# Antibody Edits at a Mixed Polar and Nonpolar Site on 8-oxo-dGTP Diphosphatase

The site on bacterial 8-oxo-dGTP diphosphatase posed a problem of mixed chemistry. Charged side chains and backbone groups, which are costly to bury without partners, lay among nonpolar residues on strands, loops and a helix. All structures and effects described here were computed and may not reflect real binding.

Target sequence: MKQVTAALIVKNNKILIAKRRASDKLANKWEFPGGKIEEGETSEQCLIREIKEEFQIEIVVEGYFGSSKYSYEHGAIELLGYWAKYNGEDILKPTVHDDYRWVSISELVNYDFSPADIPFVEKLKSMKL

Starting antibody Fv: VH: EVQLLESGGRLVQPGGSLTLSCAASGFTLSDYIMSWLRQAPGKGLEWVSGIGTIIDLAYYAASVKGRFTISRDNSKNTLYLQMNSLTADDTAVYYCAKVPPSPGAKYQLDYWGQGTLVTVSS VL: DIQMTQSPSTLSASVGDRVNITCRASQSIDNYLAWYQQKPGKAPKFLMYKASTLNTGVPSRFSGSGSGTEFTLTISSLQPDDFATYYCQHSLILPLTFGQGTKVEIK

This is the structural model for those sequences.
Amino acid sequence: MKQVTAALIVKNNKILIAKRRASDKLANKWEFPGGKIEEGETSEQCLIREIKEEFQIEIVVEGYFGSSKYSYEHGAIELLGYWAKYNGEDILKPTVHDDYRWVSISELVNYDFSPADIPFVEKLKSMKL
Amino acid sequence: EVQLLESGGRLVQPGGSLTLSCAASGFTLSDYIMSWLRQAPGKGLEWVSGIGTIIDLAYYAASVKGRFTISRDNSKNTLYLQMNSLTADDTAVYYCAKVPPSPGAKYQLDYWGQGTLVTVSS
Amino acid sequence: DIQMTQSPSTLSASVGDRVNITCRASQSIDNYLAWYQQKPGKAPKFLMYKASTLNTGVPSRFSGSGSGTEFTLTISSLQPDDFATYYCQHSLILPLTFGQGTKVEIK
């Protein structure tokens, strides 16, 4: 089972979500950004590296959020979610996503999330930022 | 002007309990990651505990986990450290410290209080 | 956990000397390293972060270098106000750890 990280990046009580490229397998689905853990790094180091690559920002990883397991046709993944804080500008420079939004928890229902991310959305609904 | 003021340090017997306070002014304490650190007499600095900003997720050094509890009261703009099952190894000056707010900030500690002395001795 | 090791533990120097303090991390911390100055009876003072970025108000005779696992704090021309104990700290992930300190004292 492949382990992938995801960051629940918080700024001003809003969470960053990002839209997958139209050319990706999960085209036009929304996700919490992150990436595959590389050999020799922790989940936290992975997220710091991936978010810097994908949005050119620096985050502080604050702690474990939870996990989600999902079986796609060609393999299963375990999505490992972490809380992260960002204190910079709202305007980002995405390198791999087609779009991004800073959204409140209540707004998450308006977005079509990739299947592995849906359990995180549901867990977030019971929380206050 | 950012200010942090620790209080509550005193002499306690082994096995005893104590709560330290850190009053913050010049900033909203709940907006920043906060830490407790300590320094035994004549020794170096040791990180003790931290509290996050998102859901107040608490973190502890292995030496204090299960015995110490970090918390904050946002209405009083005050950070706390509840210390239980104290031993002589807990004797130190305790500092509270703040993580800076800027982009690219990590766990560096830009402002420190003056410290409060805890002595654990029979 | 990431261990931080400083050398030397004590350094004797005269006013005007160039002083170097070395800090080593047990694993890569990129450039997420902070330096602190502490005088007896006082709280630590934040000197620099990201290995080489000076905090506001820190004199330019202080400089930092390094990345990965090896870092150096340099005082180009030691002043009387600089006799103190210096600590490095990795700032990458929790738990935070400090070097054991380097005491800079009068020769």

The prefixes H: and L: mark the antibody's heavy and light chains, and target residues carry no prefix. Numbering runs sequentially along each chain. Each design was compared with the incumbent, the best design up to that point.

## 1. H:G104Q/L:L94R

Here H:G104Q/L:L94R raised predicted binding. In CDR-L3, L:L94 had made no stable contact, whereas arginine formed a salt bridge with E44 and hydrogen bonds to the backbone of V61 and E62. H:Q104, in CDR-H3, found no lasting partner, while L:Q27 and L:I93 gained contacts with Q45. The arginine seemed the likelier contributor, although neither edit was isolated. Both were carried forward.

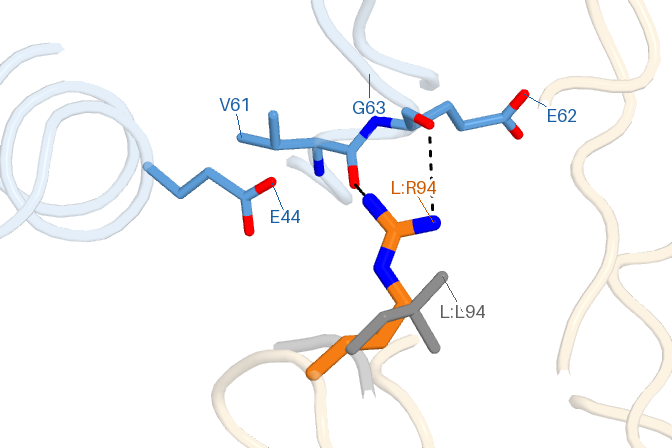
L:L94R beside E44, V61, E62 and G63, with the old side chain gray, the new one orange and the target's residues blue. In every panel, a dashed line is a polar contact in that particular model; some don't hold up in repeat predictions, and the text doesn't count them.

## 2. H:G52R/L:R94K

Owing to H:G52R/L:R94K, the modelled complex weakened sharply. No reliable binding arrangement emerged. Lysine kept the charge of L:R94 but offered fewer hydrogen-bonding directions, while arginine added bulk in CDR-H2 where H:G52 had grazed E62. Either could have been responsible, and both were discarded.

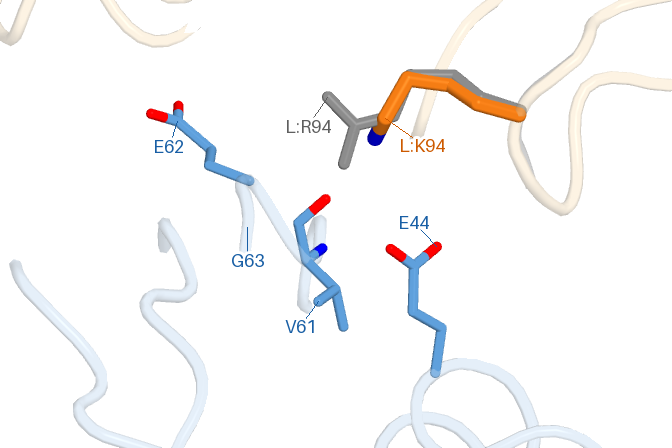
L:R94K laid onto the earlier design's pose, near E44, V61, E62 and G63.

## 3. H:P103H/L:I93R

The next pair, H:P103H/L:I93R, was predicted to hurt binding severely. H:P103 had rested against G88 and L:I93 against Q45. With larger, more polar residues at both positions, the antibody could not be placed with confidence, leaving the cause unresolved. The incumbent stood.

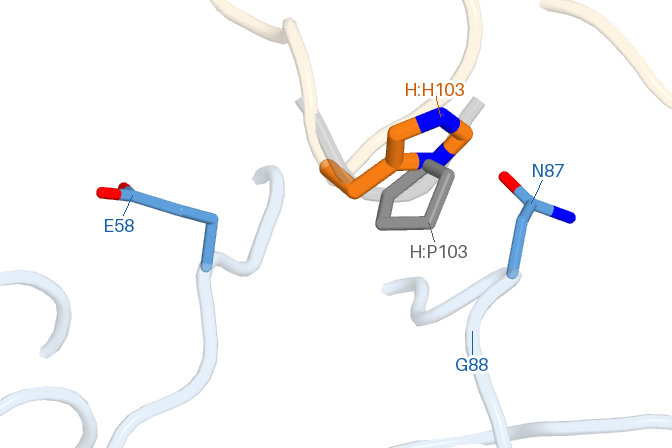
H:P103H with E58, N87 and G88.

## 4. L:R94F

Here L:R94F lowered predicted binding. Phenylalanine could supply neither the salt bridge to E44 nor the hydrogen bonds to the strand, and the neighboring contacts with Q45 also disappeared. Like the original leucine, it found no steady partner, suggesting that these acidic surroundings suited a nonpolar group poorly. Arginine was retained.

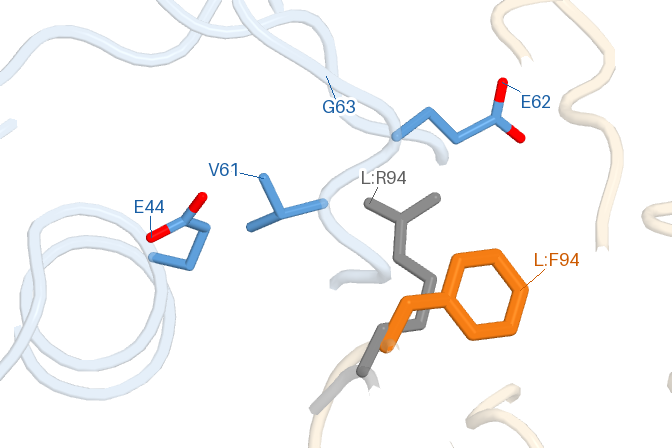
L:R94F near E44, V61, E62 and G63.

## 5. L:S91I

Owing to L:S91I, the modelled complex strengthened. Neither residue held a contact with the target, although H:P103 now also packed against N87. Isoleucine in CDR-L3 may have supported the neighboring loops, but the contacts did not establish a mechanism. This design became the incumbent.

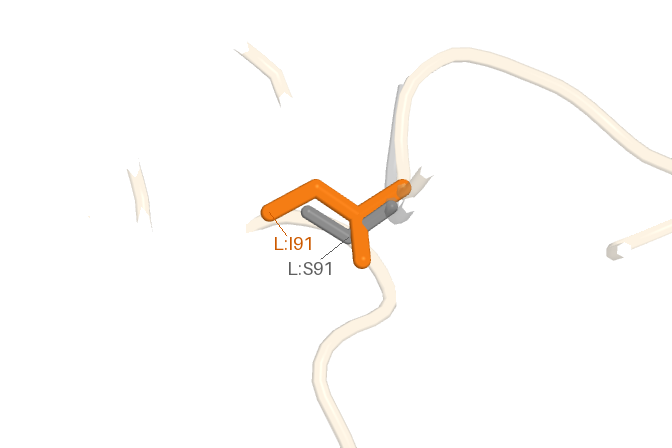
L:S91I, with no target residue close enough to be drawn.

## 6. H:P101S

Turning to CDR-H3, H:P101S was predicted to help binding. Proline had only brushed N87, and serine lightly touched both K85 and N87. Meanwhile, H:T53 exchanged its hydrogen bond to K85 for packing. These small shifts explained little, though removing the proline ring may have let the loop settle. The edit was kept.

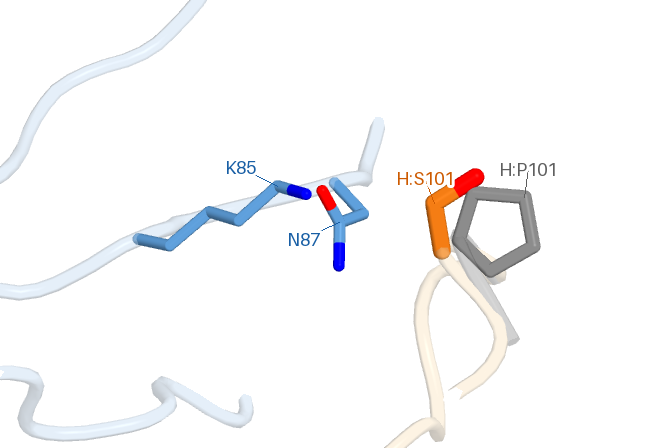
H:P101S beside K85 and N87.

## 7. H:P103H

Here H:P103H, made alone, lowered predicted binding. Histidine still met G88 but lost proline's packing against N87. H:T53 reverted to hydrogen bonding with K85, and the backbone of H:D31 lost its bond to that lysine. The compact, rigid proline probably fitted this target loop better, and it stayed.

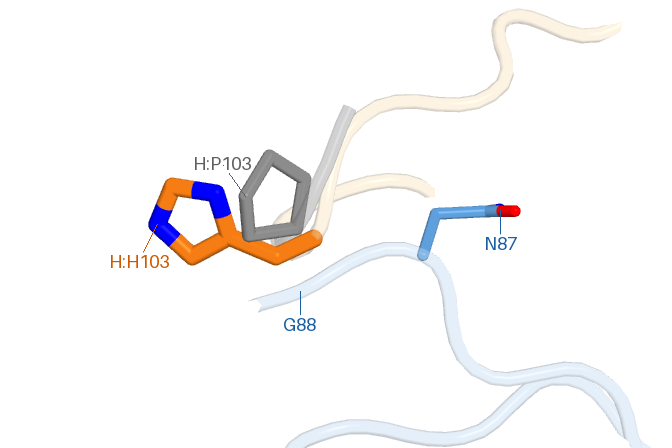
H:P103H next to N87 and G88.

## 8. H:T53A

Owing to H:T53A, the modelled complex weakened. Alanine preserved the backbone hydrogen bond to E62 and the packing against K85, but lacked the hydroxyl that had also bonded to E62. The H:D31 bond to K85 and the L:R94 salt bridge were lost too. The hydroxyl plausibly helped satisfy the glutamate within the interface, and the incumbent was unchanged.

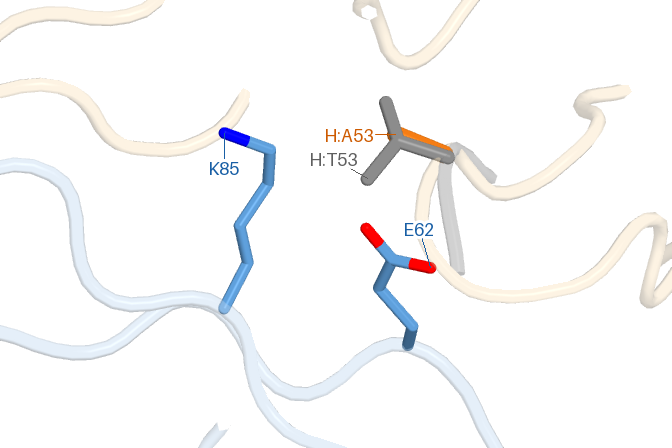
H:T53A with E62 and K85.

## 9. L:R94Q

Back in CDR-L3, L:R94Q was predicted to help binding. Glutamine gave up the E44 salt bridge and the hydrogen bond to the E62 backbone, and barely reached E62. H:Y59 gained packing against G63, while L:I93 lost contact with Q45. The contacts did not readily explain the gain, but the salt bridge was evidently dispensable. A neutral polar residue may have suited these surroundings without the cost of desolvating a charge. Glutamine was carried forward.

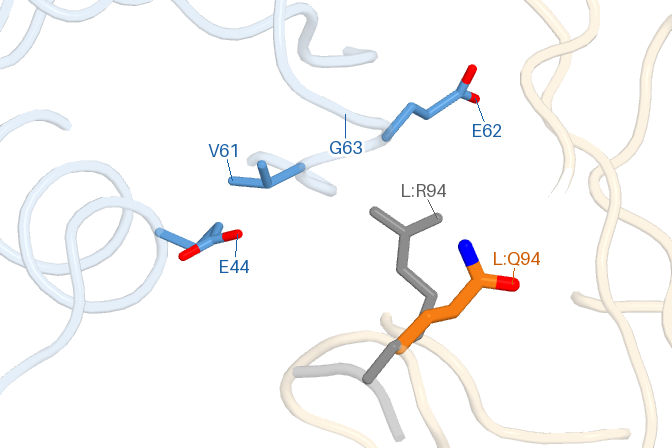
L:R94Q near E44, V61, E62 and G63.

## 10. H:P100V/H:S102D

Here H:P100V/H:S102D greatly lowered predicted binding. H:P100 had skimmed N87, and the backbone of H:S102 had hydrogen-bonded to it. Neither replacement held a contact. H:S101 picked up a backbone bond to N87, but H:P103 lost its packing there and H:D31 its bond to K85. The pattern suggested a rearranged CDR-H3, attributable to either edit, and neither was kept.

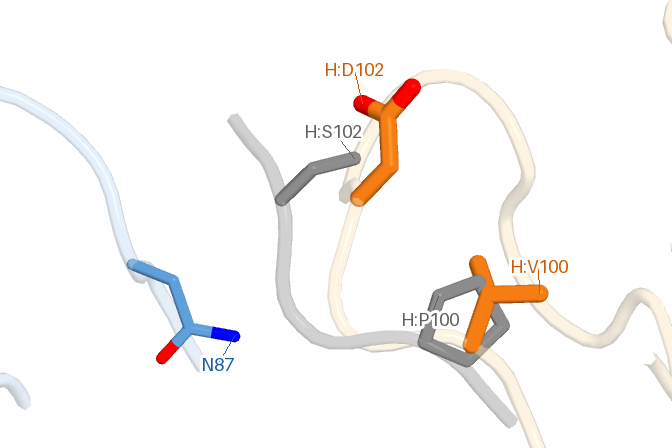
H:P100V/H:S102D beside N87.

## 11. H:G52K/H:T53N

Owing to H:G52K/H:T53N, the modelled complex weakened drastically. No dependable pose remained. The pair introduced a long side chain beside E62 and replaced the threonine that had bonded to it. Crowding or altered hydrogen-bond geometry could each have contributed. The incumbent stood.

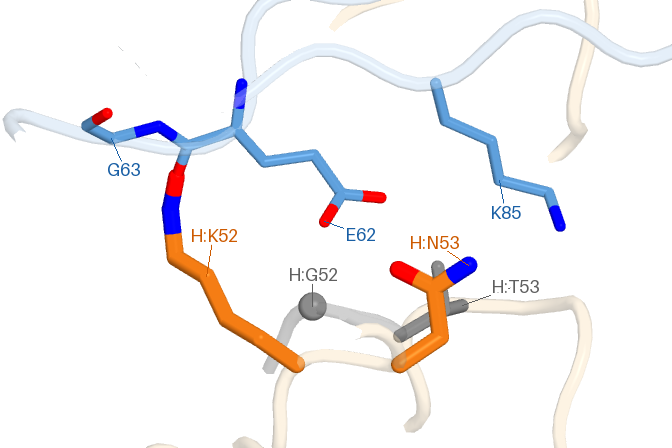
H:G52K/H:T53N with E62, G63 and K85.

## 12. H:I54M/H:Y59F

Also in CDR-H2, H:I54M/H:Y59F was predicted to hurt binding severely. Methionine still packed against V10, E62, W83 and A84, but the backbone hydrogen bond from H:I54 to E62 vanished. H:F59 kept contact with G63 and added E62, while L:Q27 lost its bond to Q45. The branched isoleucine may have held the backbone in register, although its role was not isolated. Both edits were dropped.

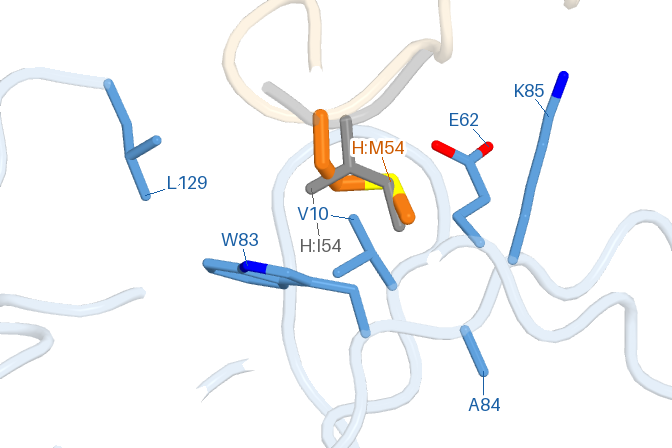
H:I54M among V10, E62, W83, A84, K85 and L129.

## 13. H:I55T/H:Y59M

Here H:I55T/H:Y59M kept predicted binding about steady. Threonine packed against W83 as isoleucine had, while methionine lost the G63 contact and only grazed E62. Both positions appeared tolerant, unless opposing effects cancelled. The incumbent was retained.

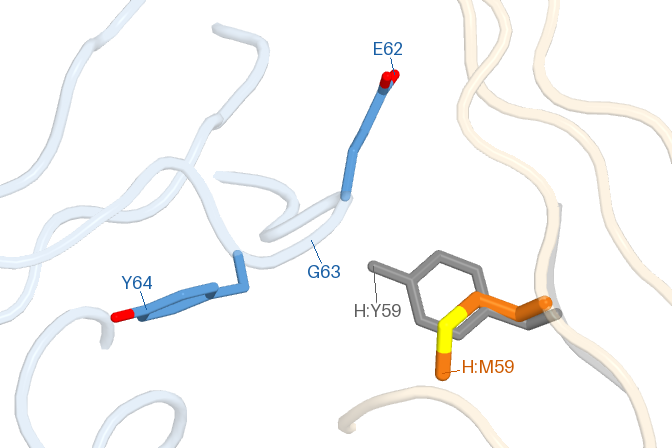
H:Y59M near E62, G63 and Y64.

## 14. H:G52K

Owing to H:G52K alone, the modelled complex weakened sharply. As with both earlier designs that replaced this glycine, no credible pose was found. Although lysine complemented the charge of E62, there was probably no room for a long side chain where CDR-H2 approached the strand. Glycine stayed.

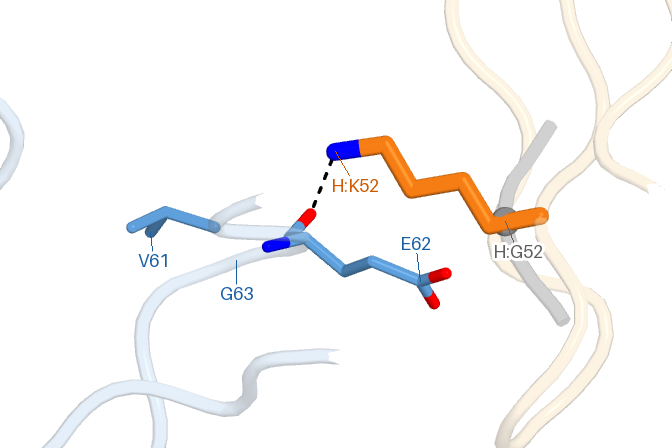
H:G52K beside V61, E62 and G63.

## The best design and the preferences of the site

Design 9 was the best overall, carrying H:P101S/H:G104Q/L:S91I/L:L94Q relative to the start. It was predicted to bind far better than the starting antibody, with a confidently modelled interface.

Final sequence: VH: EVQLLESGGRLVQPGGSLTLSCAASGFTLSDYIMSWLRQAPGKGLEWVSGIGTIIDLAYYAASVKGRFTISRDNSKNTLYLQMNSLTADDTAVYYCAKVPSSPQAKYQLDYWGQGTLVTVSS VL: DIQMTQSPSTLSASVGDRVNITCRASQSIDNYLAWYQQKPGKAPKFLMYKASTLNTGVPSRFSGSGSGTEFTLTISSLQPDDFATYYCQHILIQPLTFGQGTKVEIK

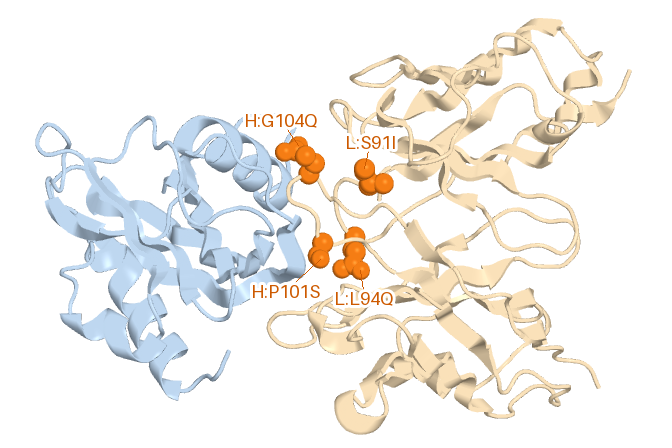
The final complex, with the target pale blue, the antibody pale orange and side chains that differ from the start as orange spheres.

The predictions favored a close fit of CDR-H2 around E62: glycine at H:52, a hydroxyl-bearing threonine at H:53 and, less certainly, isoleucine at H:54 against V10, W83 and A84. In CDR-H3, they favored serine at H:101 and proline at H:103, with the H:S102 backbone bonded to N87. H:K106 and H:Y107 engaged the stretch from E58 to V61, and L:D30 and L:Y32 engaged K52, though none of these four was varied.

In CDR-L3, the predictions favored isoleucine at L:91 and a polar residue at L:94, with glutamine ahead of arginine. They disfavored long side chains at H:52, alanine at H:53, histidine at H:103 and phenylalanine at L:94. Despite the site's acidity, positive charge was no dependable route to better predicted binding.